Interviewer: The target is a YggU family protein from Eurotiales, possibly just one domain of it.

Target sequence: MSNPSSQLFRLIQNTATKHRHPKQISNKYSLQISCNVKPNASANREGIIAVGPEKVDVCVAAVPRDGEANAAVSRVFAQILKVPKSTVVVIRGLKSRDKTLCVSDLEIGSEGEEKFIQQVRQKLEEAVIKK

Starting minibinder: QSFETYFQIYVRLFRRMQRLYERYDDWNAYRAAYRRLRRLFRRYLRAAGDPGAEEFLQELEEEEEEDEEPYEEDEEDEELLEELFRRYLA

Modelled complex:
Amino acid sequence: MSNPSSQLFRLIQNTATKHRHPKQISNKYSLQISCNVKPNASANREGIIAVGPEKVDVCVAAVPRDGEANAAVSRVFAQILKVPKSTVVVIRGLKSRDKTLCVSDLEIGSEGEEKFIQQVRQKLEEAVIKK
Amino acid sequence: QSFETYFQIYVRLFRRMQRLYERYDDWNAYRAAYRRLRRLFRRYLRAAGDPGAEEFLQELEEEEEEDEEPYEEDEEDEELLEELFRRYLA
Repeated sequence: MSNPSSQLFRLIQNTATKHRHPKQISNKYSLQISCNVKPNASANREGIIAVGPEKVDVCVAAVPRDGEANAAVSRVFAQILKVPKSTVVVIRGLKSRDKTLCVSDLEIGSEGEEKFIQQVRQKLEEAVIKK
Repeated sequence: QSFETYFQIYVRLFRRMQRLYERYDDWNAYRAAYRRLRRLFRRYLRAAGDPGAEEFLQELEEEEEEDEEPYEEDEEDEELLEELFRRYLA
């Protein structure tokens, strides 16, 4: 039925928060982005290399530790999507080049989820670094 | 309890973990917390049985299988993480 590692974007609507028991649907969303991270870039050229059908290829500067790669990927996407850095975090792929990023606290306008995803894809494609 | 509720809490805990890593630059603590959150989240999602979680569960299980490092569980740390996770669910 589903291919869990092949979706580029997954949008999840959050539940409404009251105290510590969210019980209702909220208008806030989380966006998961599948990416393939190429660490060890020798240049100061962090950014998106390509937007593929199943993953975004992203390059980060050489970092000796996996935590630094995760932080760098989060920073790149936060800058491109113009969201606060604190809302972007790696939630899967601690040691792997195949990572899942999550962008929280998103509000989707009246145009719907499909249009929002198209806009995200366009922003990422426009940000592809040029050689 | 639904996948969306657990996922929302999971993401909040991951954001806290990343902030602590950025402040203290402690890779071993970050890695340990990451692996524990992944294990706890997988446990809670499986117990909830929400079919919407199945794809993410499979991804977490695949990551755990690729993680060849043996776990040396510290029961005190695991209990703390479980209490934090329960607190946000309650």

Every structure and binding effect we discuss is predicted by computation, not measured.

The first round changes the binder's E to Y at position 4, E to F at 59 and E to R at 63. E4 packs on target I12, E59 forms a salt bridge with R92, and E63 hydrogen-bonds to the G93 and L94 backbone. I claim the variant binds better. Agree or disagree?

Designer: Disagree; it's predicted to bind far worse, with no reliable pose. Losing two acids near target R92 may hurt, but the three changes can't be separated.

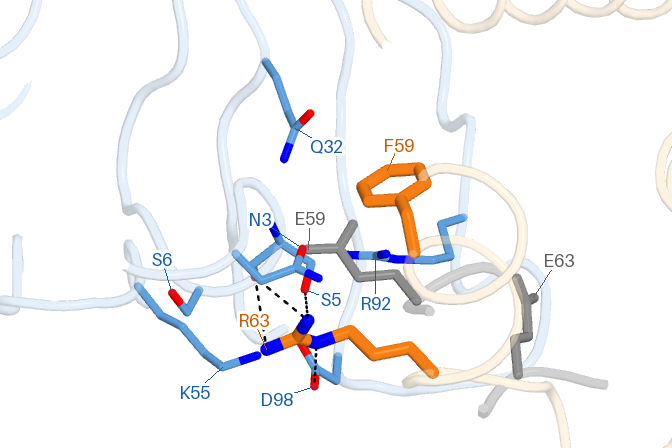
E to R at 63 and E to F at 59, with target residues including R92 and Q32; old side chains are gray, new ones orange and the target's blue. Throughout, dashed lines are the polar contacts of just the one model drawn; the discussion ignores those that don't recur across predictions.

Interviewer: Take L to R at position 89, in helix 4, which has no steady target contact. Upgrade or downgrade?

Designer: A large predicted downgrade, with no trustworthy placement. Contacts don't explain it; perhaps leucine supports the binder's fold.

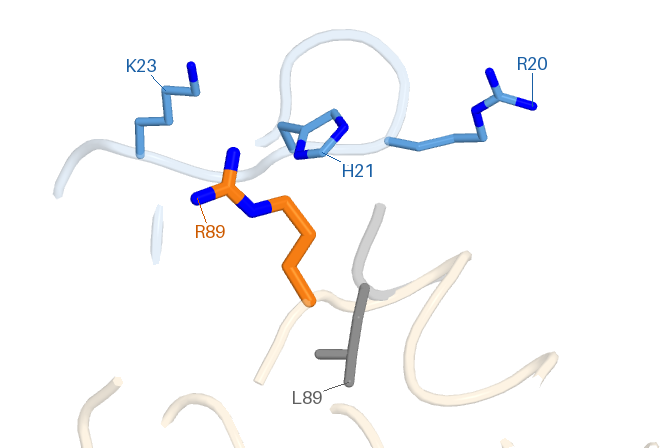
L to R at 89, overlaid on the earlier pose, with target R20, H21 and K23.

Interviewer: What's the impact of Y to F at position 34, with E to K at 55 and 59? Y34 hydrogen-bonds to the backbone of target G93 and L94, while the glutamates pair with R10 and R92.

Designer: Strongly negative, most likely, and the pose is uncertain. The lysines could repel those arginines and phenylalanine lacks the hydroxyl, but no change is isolated.

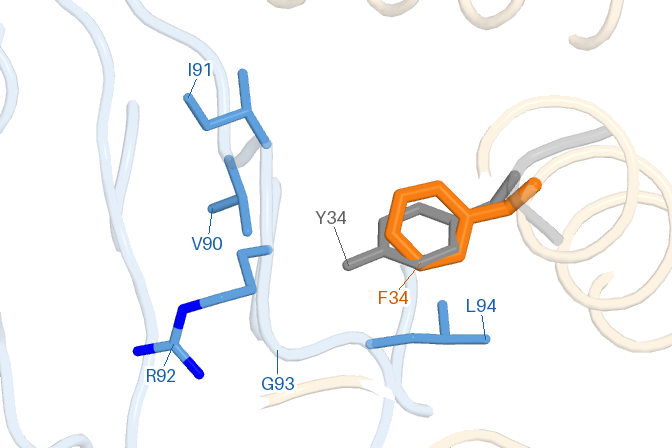
Y to F at 34, overlaid on the earlier pose, with target V90 through L94.

Interviewer: Does Y to M at position 34 alone weaken binding? That helix 2 tyrosine also packs against target L94.

Designer: Yes, a weaker binder is expected. Methionine still meets L94, but the position's backbone hydrogen bonds disappear, as do those from binder Q8 and Y10. The tyrosine may help align the interface.

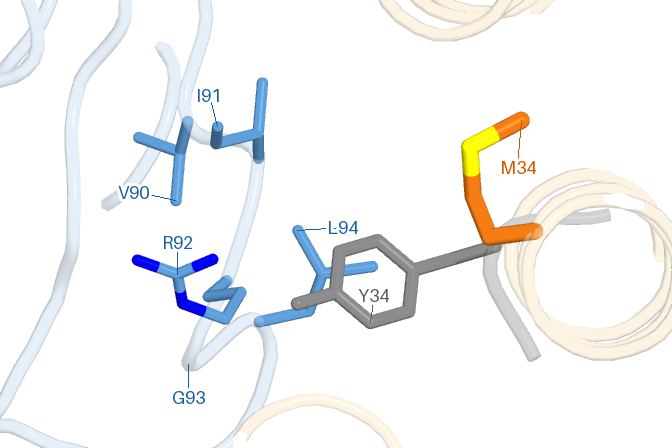
Y to M at 34, with target V90 through L94.

Interviewer: Is binding reinforced by Y to R at position 21, D to W at 25 and R to W at 87? Y21 rests on target G67, D25 pairs with R65, and R87 has no lasting contact.

Designer: No, likely badly undermined, with no convincing pose. Losing the ring or the salt bridge could be responsible.

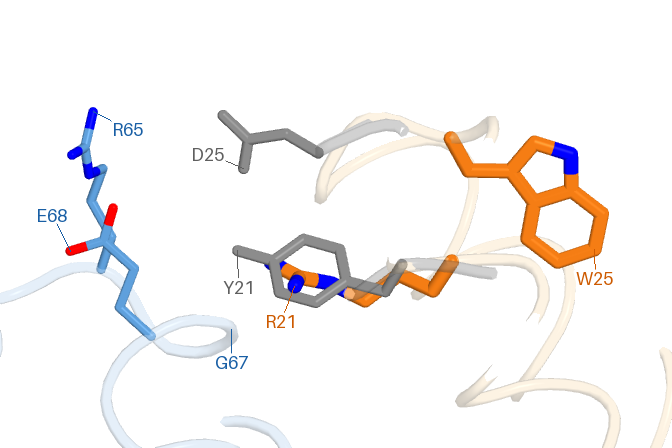
Y to R at 21 and D to W at 25, with target R65, G67 and E68.

Interviewer: Binder Y30 only grazes target G67, N70 and L94. I claim Y to L at position 30 improves binding. Agree?

Designer: Disagree; predicted binding is much worse, and the placement is unreliable. Such light contacts hardly explain it, though the ring might brace helix 2.

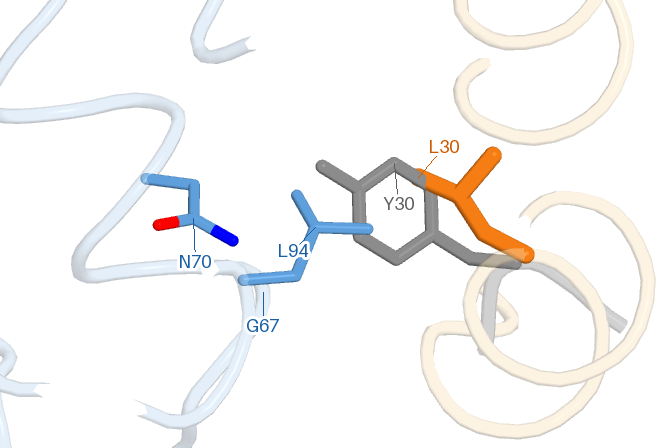
Y to L at 30, with target G67, N70 and L94.

Interviewer: And Y to E at position 21 alone, replacing the helix 1 ring on target G67: upgrade or downgrade?

Designer: A steep downgrade in the prediction, without a dependable pose. Glycine leaves backbone exposed, which a flat ring probably covers better than a charged side chain.

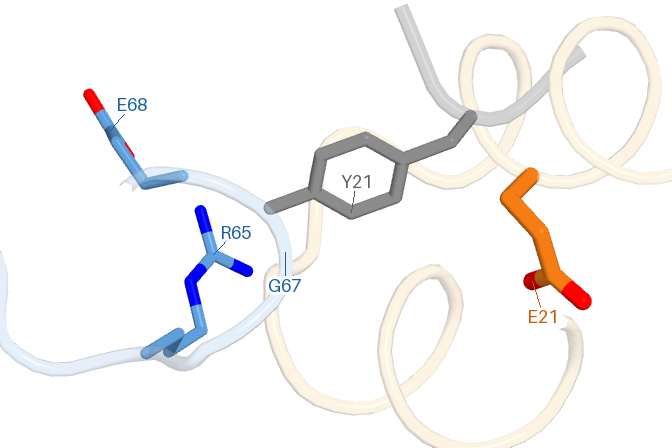
Y to E at 21, overlaid on the earlier pose, with target R65, G67 and E68.

Interviewer: How would you describe the impact of A to Q at position 90, the binder's tip, which makes no steady target contact?

Designer: Negligible, most likely. Glutamine finds no partner either. The parent sequence, our running best, is still the starting one.

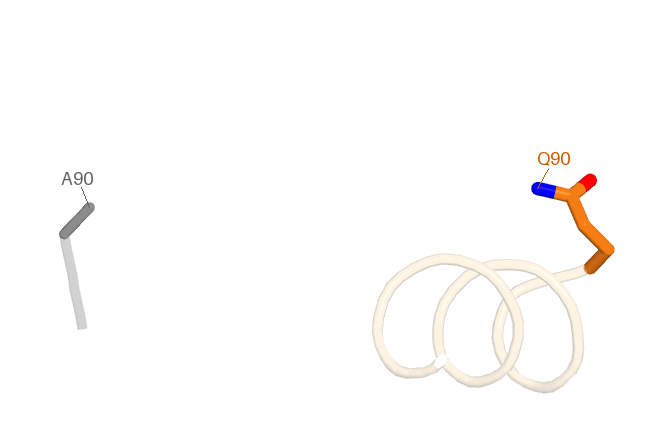
A to Q at 90, with the old binder overlaid on the new pose and no target residue nearby.

Interviewer: Do R to L at positions 15 and 31, plus D to E at 67, weaken binding? R15 hydrogen-bonds to target S86, packs on T87 and V89, and pairs with D105. R31 brushes L94 and K95, and D67 pairs with K95.

Designer: Not weaker; predicted to be far stronger, in fact, and this becomes the parent sequence. L15 packs on target V89, L31 on K95, and E67 has no steady contact. Binder F14 also gains target L94, and binder L60 gains R92. Nonpolar packing and less positive charge near K95 may outweigh the lost salt bridges, though no single change can take the credit.

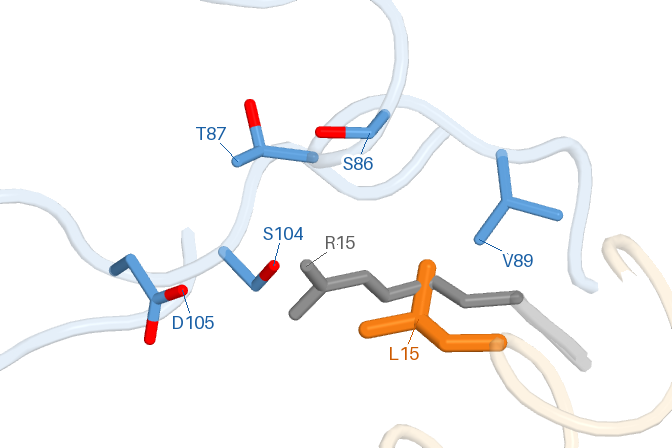
R to L at 15, with target S86, T87, V89 and D105.

Interviewer: On this parent sequence, does A to Q at position 90, still without a target partner, reinforce the interaction?

Designer: No, likely left as is. Glutamine again stays out of the interface, and alanine is kept.

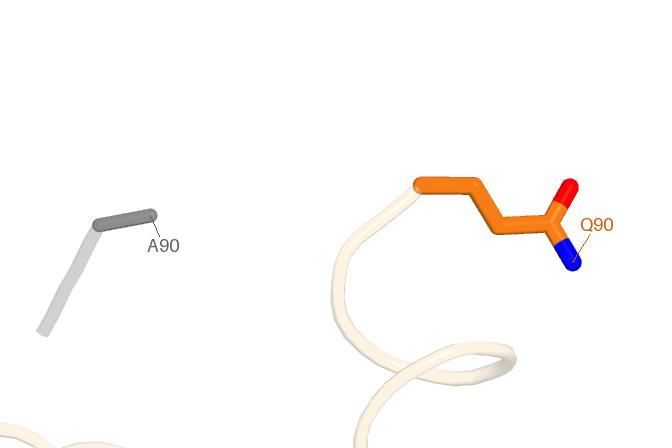
A to Q at 90, with the previous binder overlaid and no target residue in range.

Interviewer: E63, in helix 3, hydrogen-bonds to the backbone of target G93. I claim E to D at position 63 binds better. Agree?

Designer: Disagree; it's modelled as worse. Aspartate keeps that bond and adds packing and a salt bridge with target R92, so the contacts don't account for the loss.

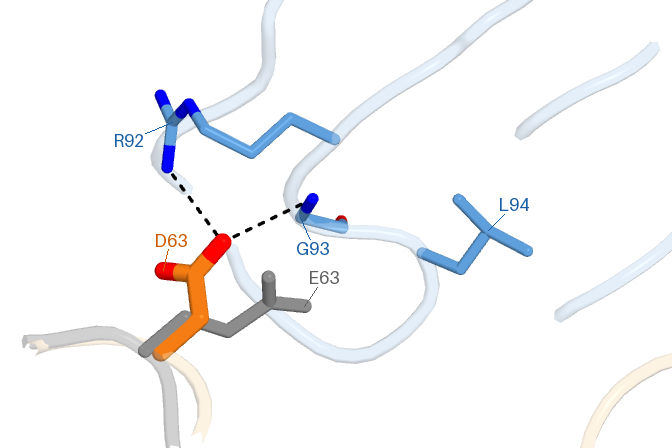
E to D at 63, with target R92, G93 and L94.

Interviewer: Consider Y to W at position 10, W to N at 27 and Y to V at 34. Y10 packs on target I91 and bonds to its backbone, W27 covers D66, G67 and L94, and Y34 meets L94. Upgrade or downgrade?

Designer: A major downgrade, as computed. W10 keeps the packing without the bond, N27 only hydrogen-bonds to target G67, and V34 still touches L94. Lost aromatic surface is a plausible cause, but the changes came together.

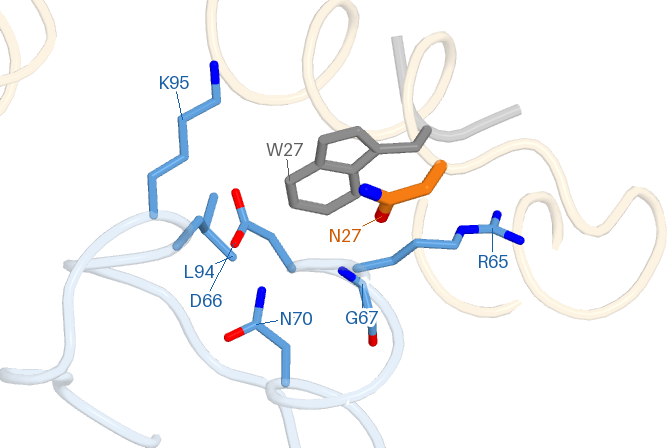
W to N at 27, with target residues including D66, G67 and L94.

Interviewer: What's the impact of just Y to L at position 34, against target L94?

Designer: Very negative, most likely. Leucine keeps that contact, but the pose shifts and binder Y10 loses target I91. As with methionine, being nonpolar seems insufficient; the tyrosine's shape may matter.

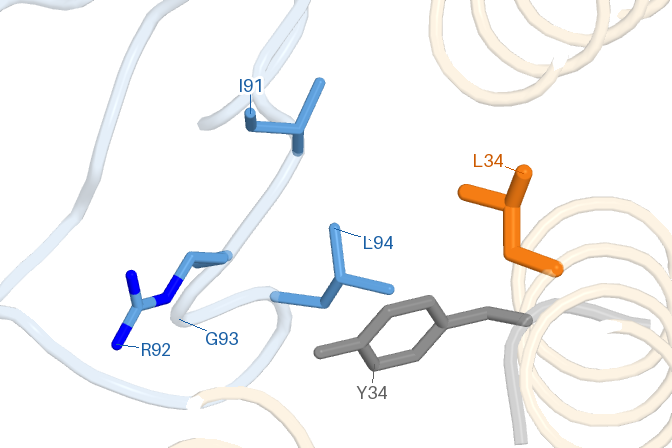
Y to L at 34, with target I91 through L94.

Interviewer: F3, early in helix 1, packs on target I12. Does F to Y at position 3 weaken binding?

Designer: Yes, by prediction. Tyrosine moves onto target R10 and hydrogen-bonds to Q32, while binder Q8 and Y10 lose backbone bonds. Accommodating the hydroxyl may displace the helix.

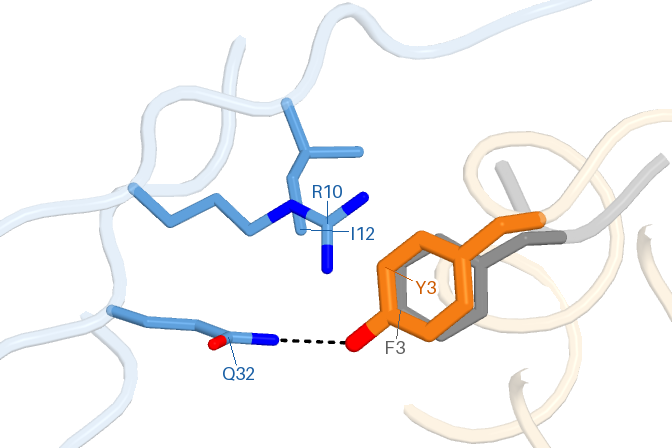
F to Y at 3, with target R10, I12 and Q32.

Interviewer: Is the interaction reinforced by S to G at position 2, a loop residue with no steady target contact?

Designer: No, likely undermined. Glycine makes no contact either, but its flexibility might fray the start of helix 1.

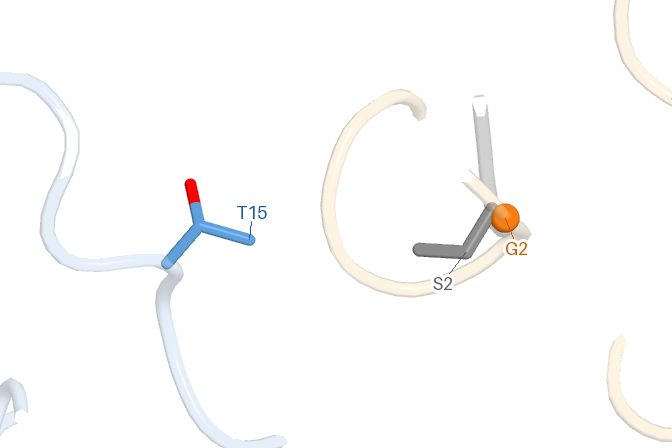
S to G at 2, with target T15.

Interviewer: E59, in helix 3, has its salt bridge with target R92. I claim E to L at position 59 binds better. Agree?

Designer: Agree, it's predicted to bind better, and it becomes the parent sequence. Leucine packs on R92, whose long hydrocarbon stem may offer more here than an exposed charge pair does.

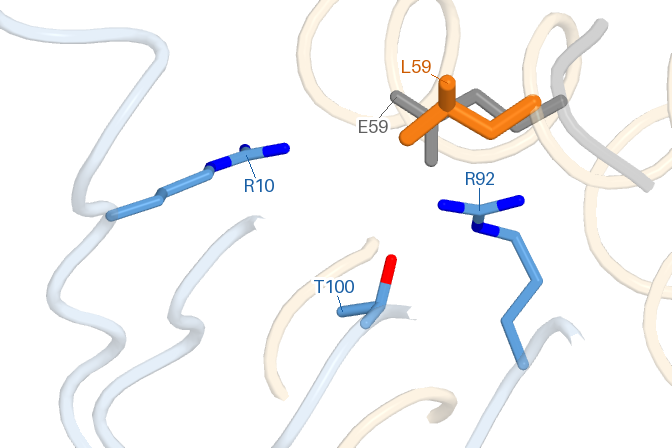
E to L at 59, with target R10, R92 and T100.

Interviewer: Neighboring L60 also packs on target R92. Is L to D at position 60 an upgrade or a downgrade?

Designer: A large predicted downgrade. Aspartate hardly reaches R92, and binder Y34 loses its contact there too. The site apparently needs nonpolar bulk more than an opposite charge.

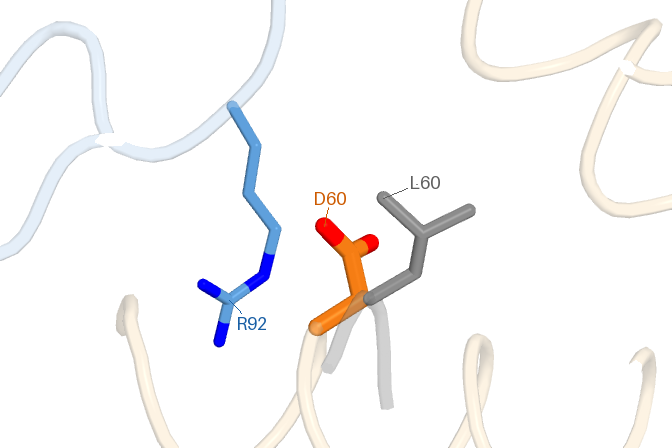
L to D at 60, with target R92.

Interviewer: What about F to M at position 3, F to E at 7 and R to E at 12? F3 packs on target R10 and I12, F7 on I12, Q32, I91 and C102, and R12 skims T17. What's the impact?

Designer: Negative, most likely, and the pose shifts. M3 moves to target P4, E7 pairs with R10 and retains only I12 of its old partners, and E12 has no steady contact. Putting charge on that largely nonpolar patch is a suspect, though it isn't isolated.

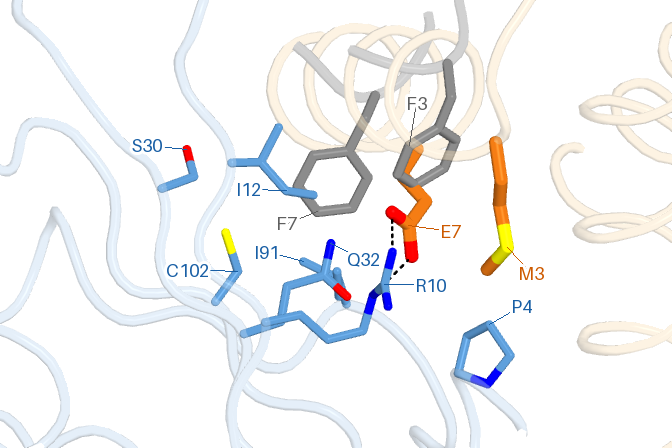
F to E at 7 and F to M at 3, with target residues including R10, I12, I91 and C102.

Interviewer: Which design comes out best overall?

Designer: The one with leucines at 15, 31 and 59 and glutamate at 67. It's predicted to bind far better than the start, with a confidently modelled interface.

Final sequence: QSFETYFQIYVRLFLRMQRLYERYDDWNAYLAAYRRLRRLFRRYLRAAGDPGAEEFLQLLEEEEEEEEEPYEEDEEDEELLEELFRRYLA

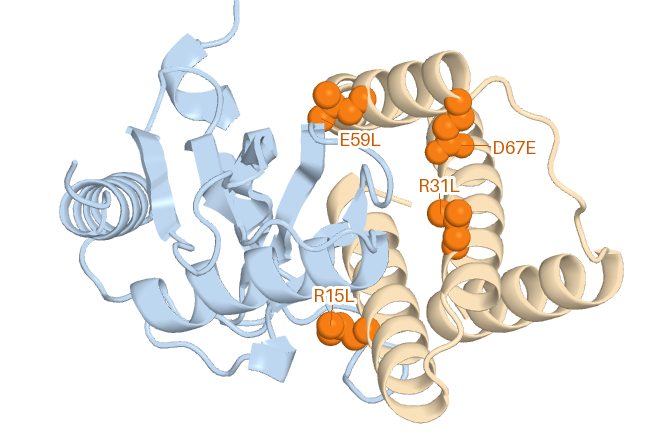
The whole final complex, with the target pale blue, the binder pale orange and changed side chains as orange spheres.

Interviewer: So what does this target want from a binder?

Designer: The predictions favor aromatic and nonpolar coverage of its strands. Binder F3, F7, V11, F14, L15 and F56 cover the patch around target I12, V89, I91 and C102. Leucines at 59 and 60 suit target R92, and L31 meets K95. Binder Y21 and W27 cover target G67, while Y30 and Y34 meet L94. Hydrogen bonds from binder Q8, Y10, Y34 and E63 reach the target's backbone.

The predictions argue against replacing the tyrosines at 21, 30 and 34, adding a hydroxyl at 3, or shortening E63. They also disfavor adding an acid simply because an arginine is near, and assuming that residues outside the interface, such as S2 and L89, are free to change.